The target is an acyl carrier protein from an unclassified Streptomyces, possibly one domain of it: MTVQEDQQVHPAQPAQTAVPVPPVQSVADVRVVEQQLCELFAEVLGLPDIDPQDSFFDLGGHSLLASRLVRSVSTRYGVKVPLRRFYEAPTAAAVAQHLHTA

The starting binder is an antibody Fv: VH: QVQLQESGPGLVKPSQTLSLSCTVSGGSINGRASVWSWIRQYPGKGLEWIGYIYYKGTTSYNPSLKSRITISQHTSENQFSLKLNSVTVADTAVYYCARYSPSGSDGVATTIWGQGTMVTVSS VL: QSVLTQPPSASGSPGQSVTISCTGTSSDIGLYDHVSWYQHHPGKAPKLIISEVSNRPSGVPDRFSGSKSGNTASLTVSGLQAEDEAEYYCSSGPSSKKYVFGGGTKLTVL

Backbone model:
């Protein structure tokens, strides 16, 4: 990453680098990604945590949040998660498997 | 229909442990995705979050208080509790328990509060 | 400790609108929609009036509304009535293992 030297203007600085991660290749990698996705789900939903098999929609998710989630996943992991596929299996475990097999 | 009621002593001596219970009625302490919090209001000041216990048993505590806090579930009594160790007069406050529940597909995220209980720390 | 910043006081005459601000970090407010507003009359339990930035629970009058822009959430009380005189608190959470409150705003109806 080549960063233009810049501005320490304000403390509110969500300098989020959208660095794709490699596809998940092993059982250990899948479990690490699954835990990362549980954390992302929890952040999006406004909850302390969630289990890998929890349905996003049973925990307060809705279409706008789902769109934000899948976009964040696609950006972070470099693998597109179609929104339709997410609706069919809206869990951290299912997304982790999709990332593993893509 | 969910109601919360705080209970415990109204007077505690300095250096002792403050113990409070919150009794839940009209719902279960194990309600999915429920976040059970303790919050207090020091006289003449705003609200301060103390900590929570999540329906699964996971806790999170206010960093400024965390060394003195224990929050526990008591599923058979449908209660959750607060213990605050080594109290001083600075811990004199109205203590509230509260439940946060996320919105579902048809609902709105809600927070329900107990009526509060005054705790005075004094010799 | 993390605190959401509110003005300590606000005032308006009956029938006017008043807006109370709540400023935090991007993780508290800007990135996610986990802001709630509570009305607190002395001697009573706090009452939820807005959740998820702008959602109004059943039974809350529609003259209460919420919004956000950047890292600042806002509560607007339109058509002020005497019973609106209370303390108002914003909160963010409980995501990311924290739950933070604003310092509160005392709203006076003149």
């Amino acid at each position: 990453m080549t960063v233009q030297e810049d501005q320490q203007v304000h403390p509110a600085q969500p300098a989020q680098t959208a660095v794709p991660v490699p596809p998940v290749q092993s059982v250990a990698d899948v479990r690490v990604v699954e835990q990362q996705l549980c954390e992302l789900f929890a952040e999006v939903l406004g909850l302390p945590d969630i289990d890998p098999q929890d349905s996003f929609f049973d925990l307060g998710g809705h279409s706008l949040l789902a769109s934000r989630l899948v976009r964040s996943v696609s950006t972070r992991y470099g693998v597109k998660v179609p929104l339709r596929r997410f609706y069919e299996a809206p869990t951290a475990a299912a997304v982790a498997q999709h990332l593993h097999t893509a | 229909q969910v109601q919360l009621q705080e209970s415990g002593p109204g007077l505690v001596k300095p250096s002792q442990t403050l113990s409070l219970s919150c009794t839940v009625s009209g719902g279960s302490i194990n309600g999915r995705a429920s976040v059970w919090s303790w919050i207090r209001q020091y006289p003449g000041k705003g609200l301060e979050w103390i900590g929570y216990i999540y329906y699964k048993g996971t806790t999170s505590y206010n960093p400024s208080l965390k060394s003195r806090i224990t929050i526990s579930q008591h599923t058979s009594e449908n209660q959750f509790s607060l213990k605050l160790n080594s109290v001083t007069v600075a811990d004199t406050a109205v203590y509230y328990c509260a439940r946060y529940s996320p919105s579902g597909s048809d609902g709105v995220a809600t927070t329900i509060w107990g009526q509060g209980t005054m705790v005075t720390v004094s010799s | 400790q993390s605190v959401l910043t509110q003005p300590p006081s606000a005032s308006g005459s009956p029938g006017q609108s008043v807006t109370i601000s709540c400023t935090g970090t991007s993780s508290d407010i800007g990135l996610y929609d986990h802001v709630s507003w509570y009305q607190h009359h002395p001697g009573k339990a706090p009452k939820l009036i807005i959740s998820e930035v702008s959602n109004r629970p059943s039974g809350v009058p529609d003259r209460f509304s919420g919004s956000k822009s950047g890292n600042t959430a806002s509560l607007t009380v339109s058509g002020l009535q005497a019973e609106d005189e209370a303390e108002y608190y914003c909160s963010s959470g409980p995501s990311s293992k924290k739950y933070v409150f604003g310092g509160g705003t005392k709203l006076t109806v003149l």

Residues are numbered sequentially along each chain, not by an antibody scheme. Binder residues carry VH or VL, and unprefixed ones belong to the target.

The site centers on a target loop, Gly46 to Asp51, with Asp54, Gly60 and His62 also in loops. Helices supply Leu40, Glu43 to Leu45, Phe57 to Leu59, and Arg68. At the start, VH covers Leu47, Pro48 and Leu59 and forms salt bridges with Asp49, Asp51 and Asp54, while VL meets Glu43 to Gly46 and Arg68.

Nothing here is measured in a lab: every structure and every effect comes from computation. Each mutant is compared with the parent sequence, the best design up to that point.

## Two positions in CDR-H3

Q: What happens with VH Ser103 to Asn and VH Val108 to Arg?

A: The mutant ranks better and becomes the parent sequence. VH Ser103 only grazes Gly60, whereas Asn packs against it. VH Val108 has no stable contact, and Arg just reaches His62. VL Glu52 gains a hydrogen bond to His62, though VL His34 loses its bond to the Val44 backbone. Longer polar side chains may suit this edge of the site, but neither mutation can be credited separately.

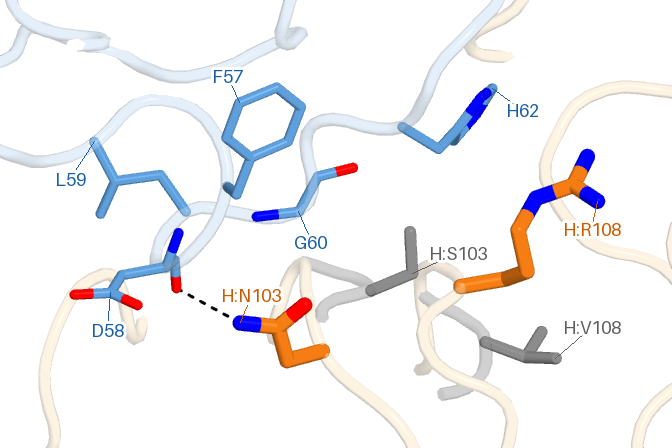
VH Ser103 to Asn and VH Val108 to Arg near Gly60 and His62, with old side chains gray, new ones orange and target residues blue. Each close-up shows one of several predicted models, with close polar atoms joined by dashes; a bond that most other predictions lack is treated as absent in the text.

## CDR-H3 and CDR-L3

Q: How do VH Pro102 to Ala and VL Gly93 to Ser fare?

A: Predicted binding is stronger, and both are carried forward. VH Ala102 keeps the proline's packing on Leu47 but gives up Leu59. VL Ser93 rests against Gly46, where the glycine had no lasting contact, and VL His34 regains its bond to Val44. Having no side chain, Gly46 allows a close approach, so the pair may seat the loop more snugly.

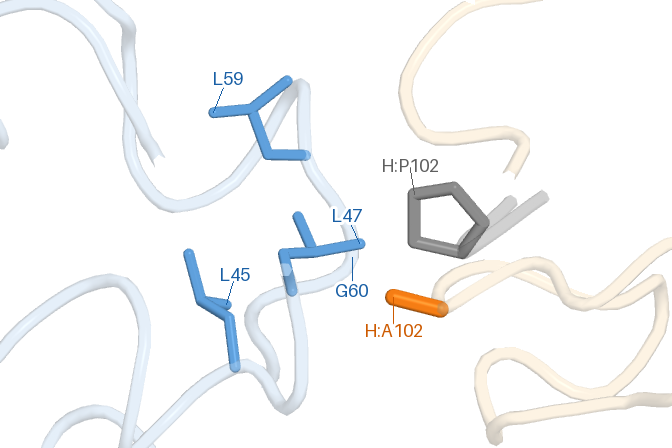
VH Pro102 to Ala beside Leu47 and Leu59.

## Two rings in VL

Q: What about VL His34 to Phe with VL Pro94 to Met?

A: This mutant ranks worse. VL His34 hydrogen-bonds to the backbone of Glu43, Val44 and Gly46. Phe packs on Val44 through Gly46, but its ring has no nitrogens to make those bonds. VL Met94 loses the proline's light touch on Gly46 through Pro48. The pose shifts, and VL Leu31 and VL Tyr32 let go of Arg68. Leaving backbone groups without a partner is a plausible cost, though either mutation could contribute.

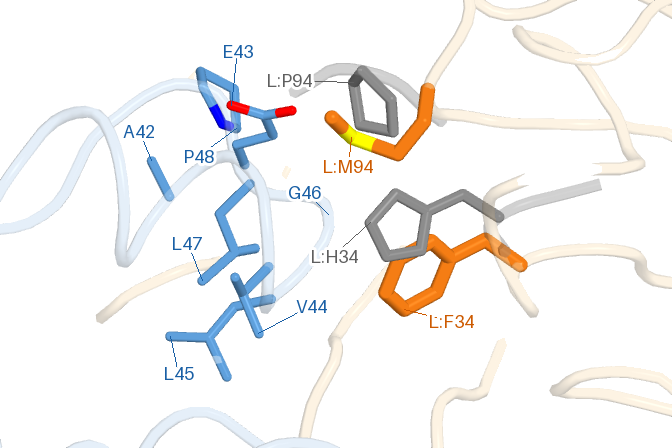
VL His34 to Phe and VL Pro94 to Met along Glu43 to Pro48.

## CDR-H1 and CDR-L3

Q: Where do VH Ala33 to Met and VL Ser95 to Asp lead?

A: The pair is predicted to be strongly deleterious. VH Met33 packs on Leu47 and Leu59, just as Ala does. VL Asp95 loses the serine's faint contact with Leu47 and Pro48, and VL Ser93 leaves Gly46, although VL Ser96 and VL Lys97 gain contacts. Crowding by Met, or another negative charge near an acidic surface, might be responsible; the contacts alone do not explain so large a drop.

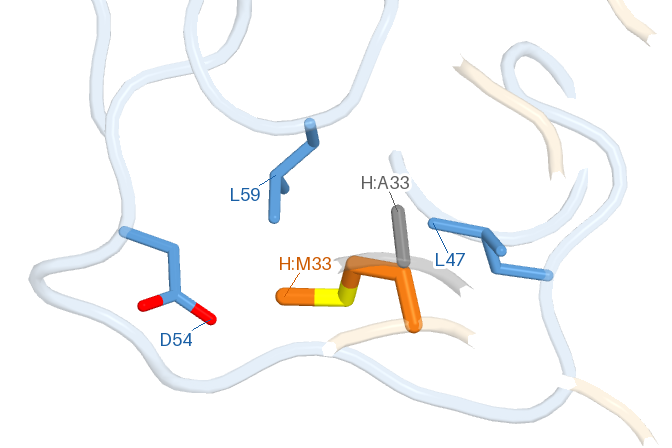
VH Ala33 to Met with Leu47, Asp54 and Leu59.

## VH 103 and VL 93

Q: What follows from VH Asn103 to Leu and VL Ser93 to His?

A: The combination is predicted to be neutral, and the parent sequence stays. VH Leu103 adds packing on Asp58 to the contact with Gly60, and VL His93 adds a backbone hydrogen bond to its packing on Gly46. VH Arg32 gains a salt bridge with Asp51, but VH Ala33 loses Leu47 and VL Tyr32 loses Arg68. Gains and losses may simply cancel.

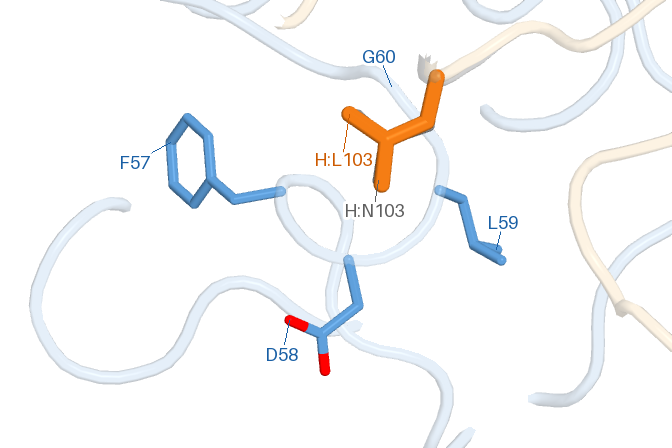
VH Asn103 to Leu near Asp58 and Gly60, with the old binder laid onto the new pose.

## CDR-H2 and CDR-L1

Q: How does the binder take VH Thr58 to His and VL Tyr32 to Asp?

A: Together they are expected to hurt. VH His58 turns the threonine's marginal contact with Asp49 into a hydrogen bond. VL Tyr32, however, hydrogen-bonds to Glu43 and lies against Glu43, Val44 and Arg68, and the short Asp keeps none of this. Its neighbors VL Leu31 and VL His34 lose their bonds to Arg68 and Glu43. Losing the ring probably outweighs the gains elsewhere.

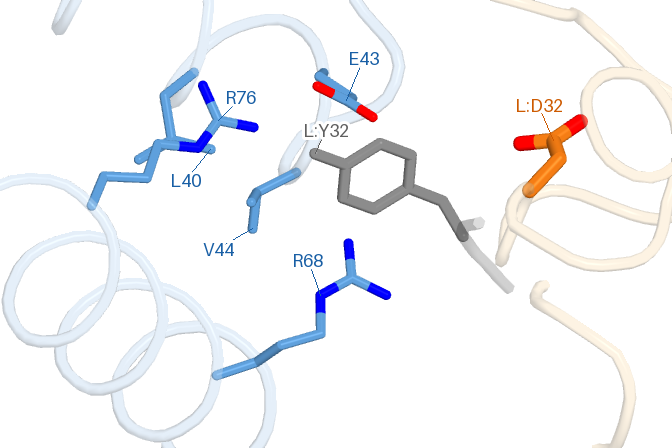
VL Tyr32 to Asp facing Glu43, Val44 and Arg68.

## VH 33 alone

Q: What does VH Ala33 to Gly do?

A: It is predicted to be beneficial and joins the parent sequence. Without the methyl group, packing on Leu47 and Leu59 fades to a light touch, and VL Asp33 also loses its salt bridge with Arg68. In exchange, VH Asn103 hydrogen-bonds to the Asp58 backbone and packs on Leu59. The extra room or flexibility may let CDR-H3 settle closer, so a mutation can pay off through another loop.

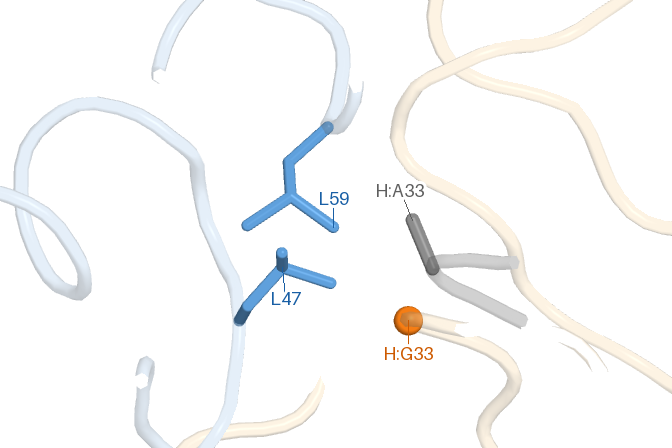
VH Ala33 to Gly next to Leu47 and Leu59.

## CDR-H3 and CDR-L2

Q: What is the effect of VH Asn103 to Asp with VL Glu52 to Met?

A: Predicted binding is much weaker. VH Asp103 still packs on Gly60 but loses Leu59 and the bond to the Asp58 backbone. Unlike Asn, a charged Asp side chain cannot donate a hydrogen bond, and nearby acids may repel it. VL Met52 replaces a hydrogen bond to His62 with glancing contacts on His62 and Leu65. Both mutations remove a polar link, so the blame cannot be divided.

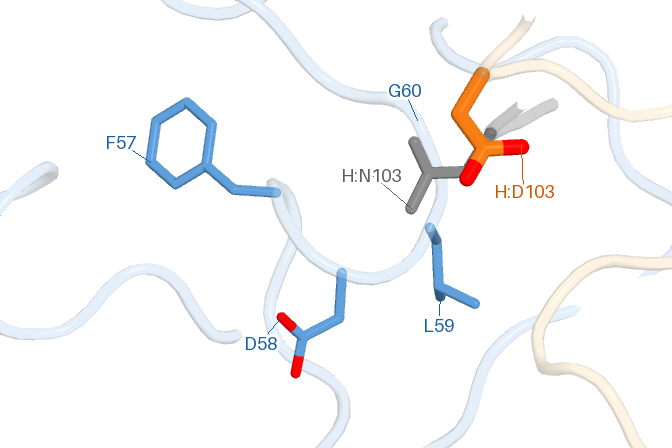
VH Asn103 to Asp beside Phe57 to Gly60.

## VH 54 and VH 107

Q: What comes of VH Tyr54 to Glu and VH Gly107 to Thr?

A: The mutant ranks far worse, and no reliable pose emerges. In the parent sequence, VH Tyr54 packs on Pro48 and Asp49 and hydrogen-bonds to the Asp49 backbone, while VH Gly107 skims Gly60 and His62. Glu would remove the ring and bring negative charge toward Asp49, and Thr would add bulk. Without a dependable structure, these remain guesses.

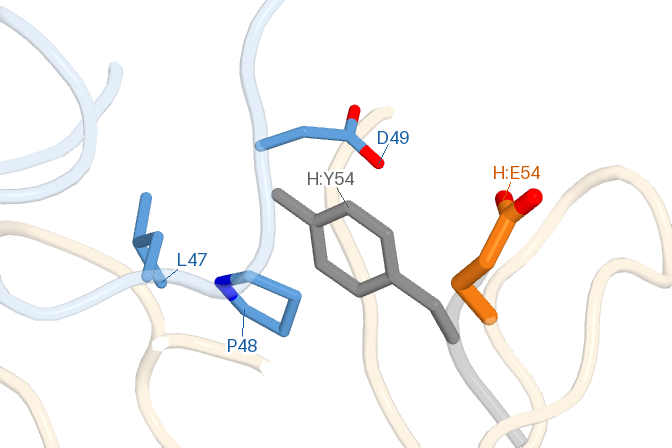
VH Tyr54 to Glu near Leu47, Pro48 and Asp49, with the mutant laid onto the earlier design's pose.

## VL 94 alone

Q: How much does VL Pro94 to Ser matter?

A: It is expected to hurt. The proline only brushes Gly46, Leu47 and Pro48, but Ser makes no consistent contact, and neighboring VL Ser93 comes off Gly46. Proline restricts the backbone, so its value may lie in shaping CDR-L3. That would also fit the earlier mutant with Met here.

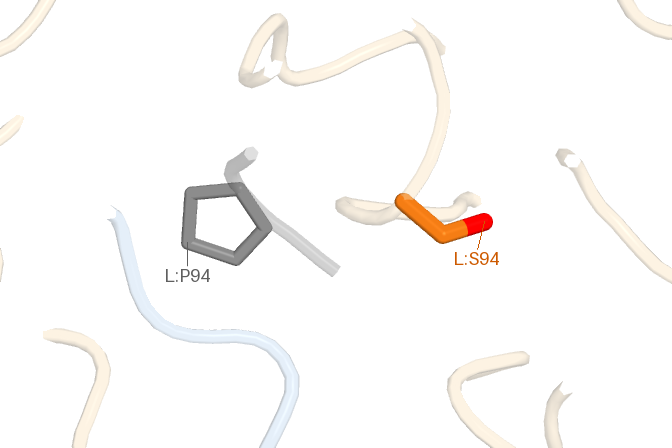
VL Pro94 to Ser, with the old binder laid onto the new pose and no target residue close enough to draw.

## The tyrosines of CDR-H2

Q: What about VH Tyr52 to Arg and VH Tyr54 to Arg?

A: These are predicted to be severely damaging, and the binder has no trustworthy placement. Both tyrosines pack on Pro48 in the parent sequence, and VH Tyr54 also holds Asp49. Aromatic rings fit well against proline, and positive charge apparently cannot substitute for them, even beside an acidic patch.

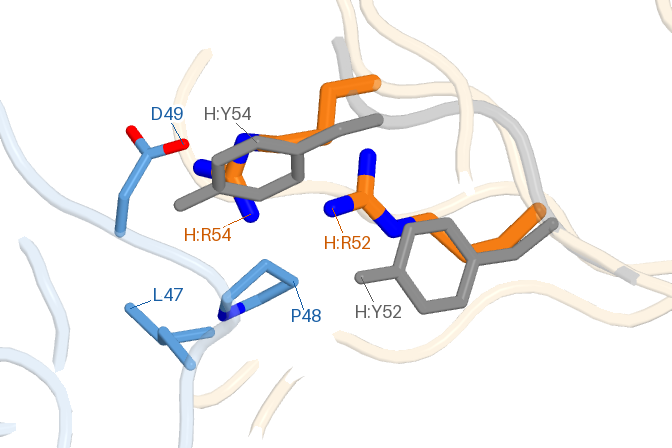
VH Tyr52 to Arg and VH Tyr54 to Arg near Pro48 and Asp49, with the mutant laid onto the earlier design's pose.

## CDR-L1 and CDR-L3

Q: How do VL Leu31 to Ser and VL Ser95 to Leu compare with the parent sequence?

A: They rank worse. VL Leu31 bonds to Arg68 through its backbone, and Ser loses that bond, perhaps because the loop sits differently. VL Leu95 trades a slight contact with Pro48 for packing on Glu43. VL Asp33 recovers its salt bridge with Arg68, but VL Tyr32 loses Arg68 and VL Ser93 loses Gly46. The new contacts seem not to repay the old.

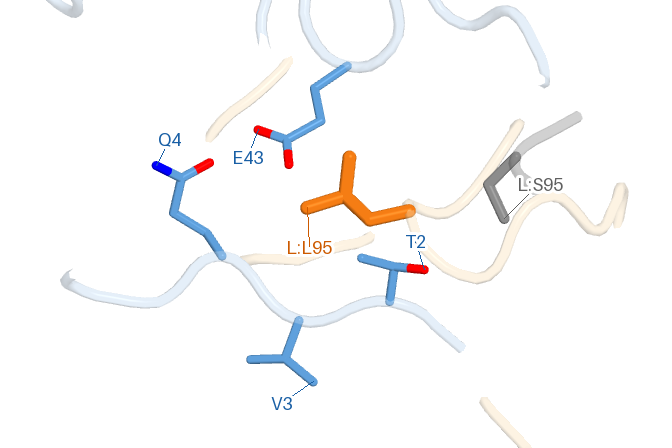
VL Ser95 to Leu near Glu43 and Thr2 to Gln4, with the old binder laid onto the new pose.

## VL 32 alone

Q: What does VL Tyr32 to Glu bring?

A: Predicted binding is far weaker. Like Asp before it, Glu retains none of the tyrosine's contacts with Glu43, Val44 and Arg68. It forms no salt bridge with Arg68, and Glu43 may repel it. Across the interface, VH Tyr100 and VH Tyr54 gain contacts, but VH Arg32, VH Ala102 and VH Asn103 lose theirs with Leu59, Leu47 and Asp58, respectively. This single mutation suggests that the ring helps position the whole Fv.

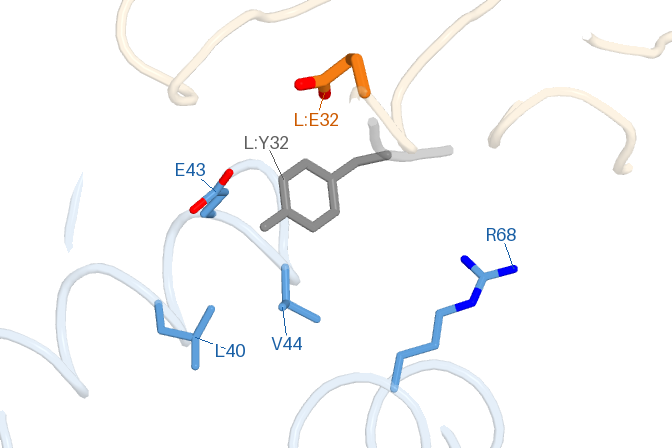
VL Tyr32 to Glu with Leu40, Glu43, Val44 and Arg68.

## VH 107 and VL 94

Q: What results from VH Gly107 to Arg and VL Pro94 to Thr?

A: The pair is predicted to be deleterious. VH Arg107 exchanges faint contacts with Gly60 and His62 for a hydrogen bond to the Phe57 backbone. VL Thr94 loses touch with the target, and although VL Lys97 reaches Pro48, VL Ser93 again leaves Gly46. This echoes Ser at VL 94, so losing the proline could be enough, leaving the arginine's own effect unclear.

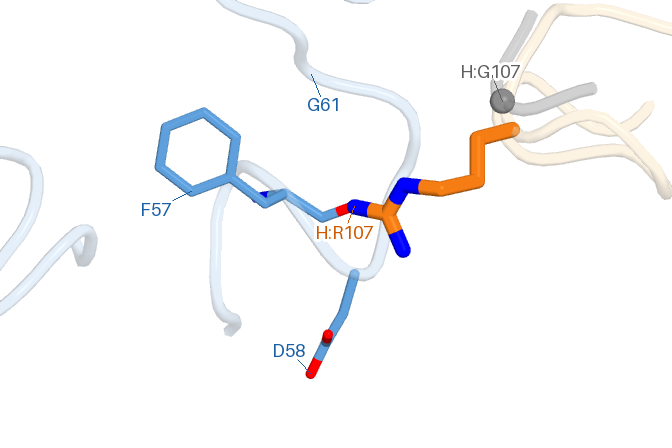
VH Gly107 to Arg near Phe57, Asp58 and Gly61.

## VH 107 alone

Q: And VH Gly107 to Ile?

A: That mutant ranks worse. Ile loses the glycine's slight contacts and finds no stable replacement. VH Arg108 gains packing on Leu45, but VH Asn103 loses Asp58, Leu59 and Gly60. Glycine may permit a CDR-H3 shape that larger residues disfavor, consistent with the Thr and Arg mutants.

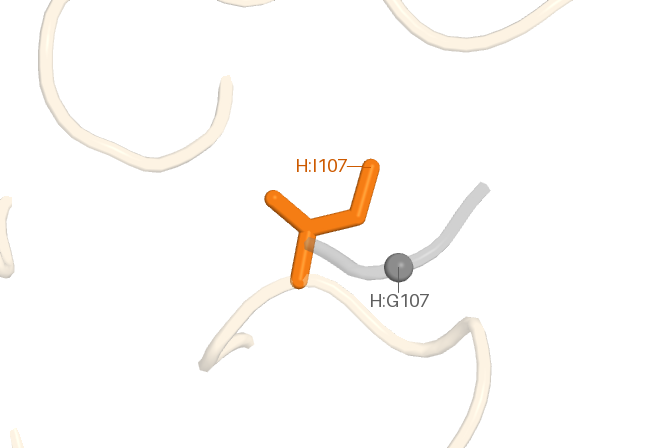
VH Gly107 to Ile, with the old binder laid onto the new pose and no target residue close enough to draw.

## A charge at VH 54

Q: How does VH Tyr54 to Lys perform?

A: It is expected to hurt badly. The binder adopts a different pose, in which Lys forms salt bridges with Asp51 and Asp54 and packs on Asp54 and Leu59. The tyrosine's hold on Pro48 and Asp49 is gone. Attractive charge pairs apparently do not compensate for losing that fit.

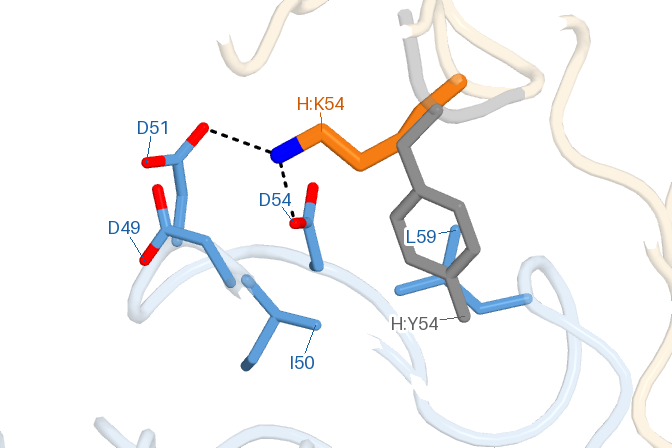
VH Tyr54 to Lys among Asp49, Asp51, Asp54 and Leu59, with the old binder laid onto the new pose.

## An aliphatic side chain at VH 54

Q: What happens with VH Tyr54 to Leu?

A: It ranks far worse. Leu still packs on Pro48 but neither packs on Asp49 nor bonds to its backbone. VH Tyr55 and VH Ala102 find new partners in Asp54 and Gly60, while VH Ala102 loses Leu47, and VH Arg32 and VH Asn103 lose Leu59. Hydrophobicity alone seems insufficient; the position probably needs tyrosine's combination of ring and hydroxyl.

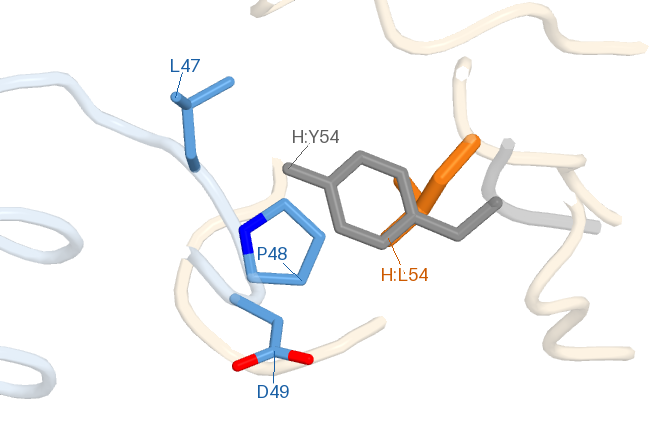
VH Tyr54 to Leu beside Leu47, Pro48 and Asp49.

## What the target wants

The best design carries VH Ala33 to Gly, VH Pro102 to Ala, VH Ser103 to Asn, VH Val108 to Arg and VL Gly93 to Ser. It ranks far better than the start and has a confidently predicted interface: VH: QVQLQESGPGLVKPSQTLSLSCTVSGGSINGRGSVWSWIRQYPGKGLEWIGYIYYKGTTSYNPSLKSRITISQHTSENQFSLKLNSVTVADTAVYYCARYSANGSDGRATTIWGQGTMVTVSS VL: QSVLTQPPSASGSPGQSVTISCTGTSSDIGLYDHVSWYQHHPGKAPKLIISEVSNRPSGVPDRFSGSKSGNTASLTVSGLQAEDEAEYYCSSSPSSKKYVFGGGTKLTVL

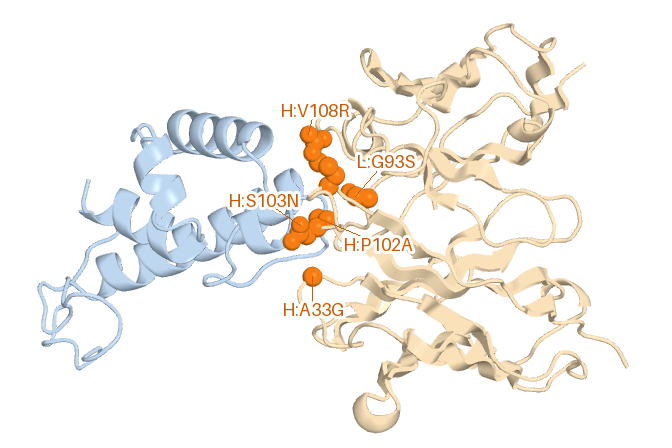
The whole final complex, with the target pale blue, the binder pale orange and side chains that differ from the start as orange spheres.

The predictions favor tyrosines on both sides of the central loop: VH Tyr54 on Pro48 and Asp49, alongside VH Tyr52, and VL Tyr32 across Glu43, Val44 and Arg68. They also favor polar partners for the target's backbone and rim, namely VL His34 at Glu43, Val44 and Gly46, VH Asn103 at Asp58, and VL Glu52 and VH Arg108 at His62. Evidence for these comes largely from paired mutations, and Leu at VH 103 is tolerated in one pair. VH Arg32 and VH Lys56 supply salt bridges to Asp54, Asp49 and Asp51, though neither is mutated here.

Near Leu47, Leu59 and Gly46, the favored design uses small residues: VH Gly33, VH Ala102 and VL Ser93. VH Gly107 and VL Pro94 appear worth keeping, probably for loop shape. The predictions argue against replacing the key tyrosines with charged residues or VH Tyr54 with Leu, against adding acids beside this acidic surface, and against gaining one contact at the expense of those around it.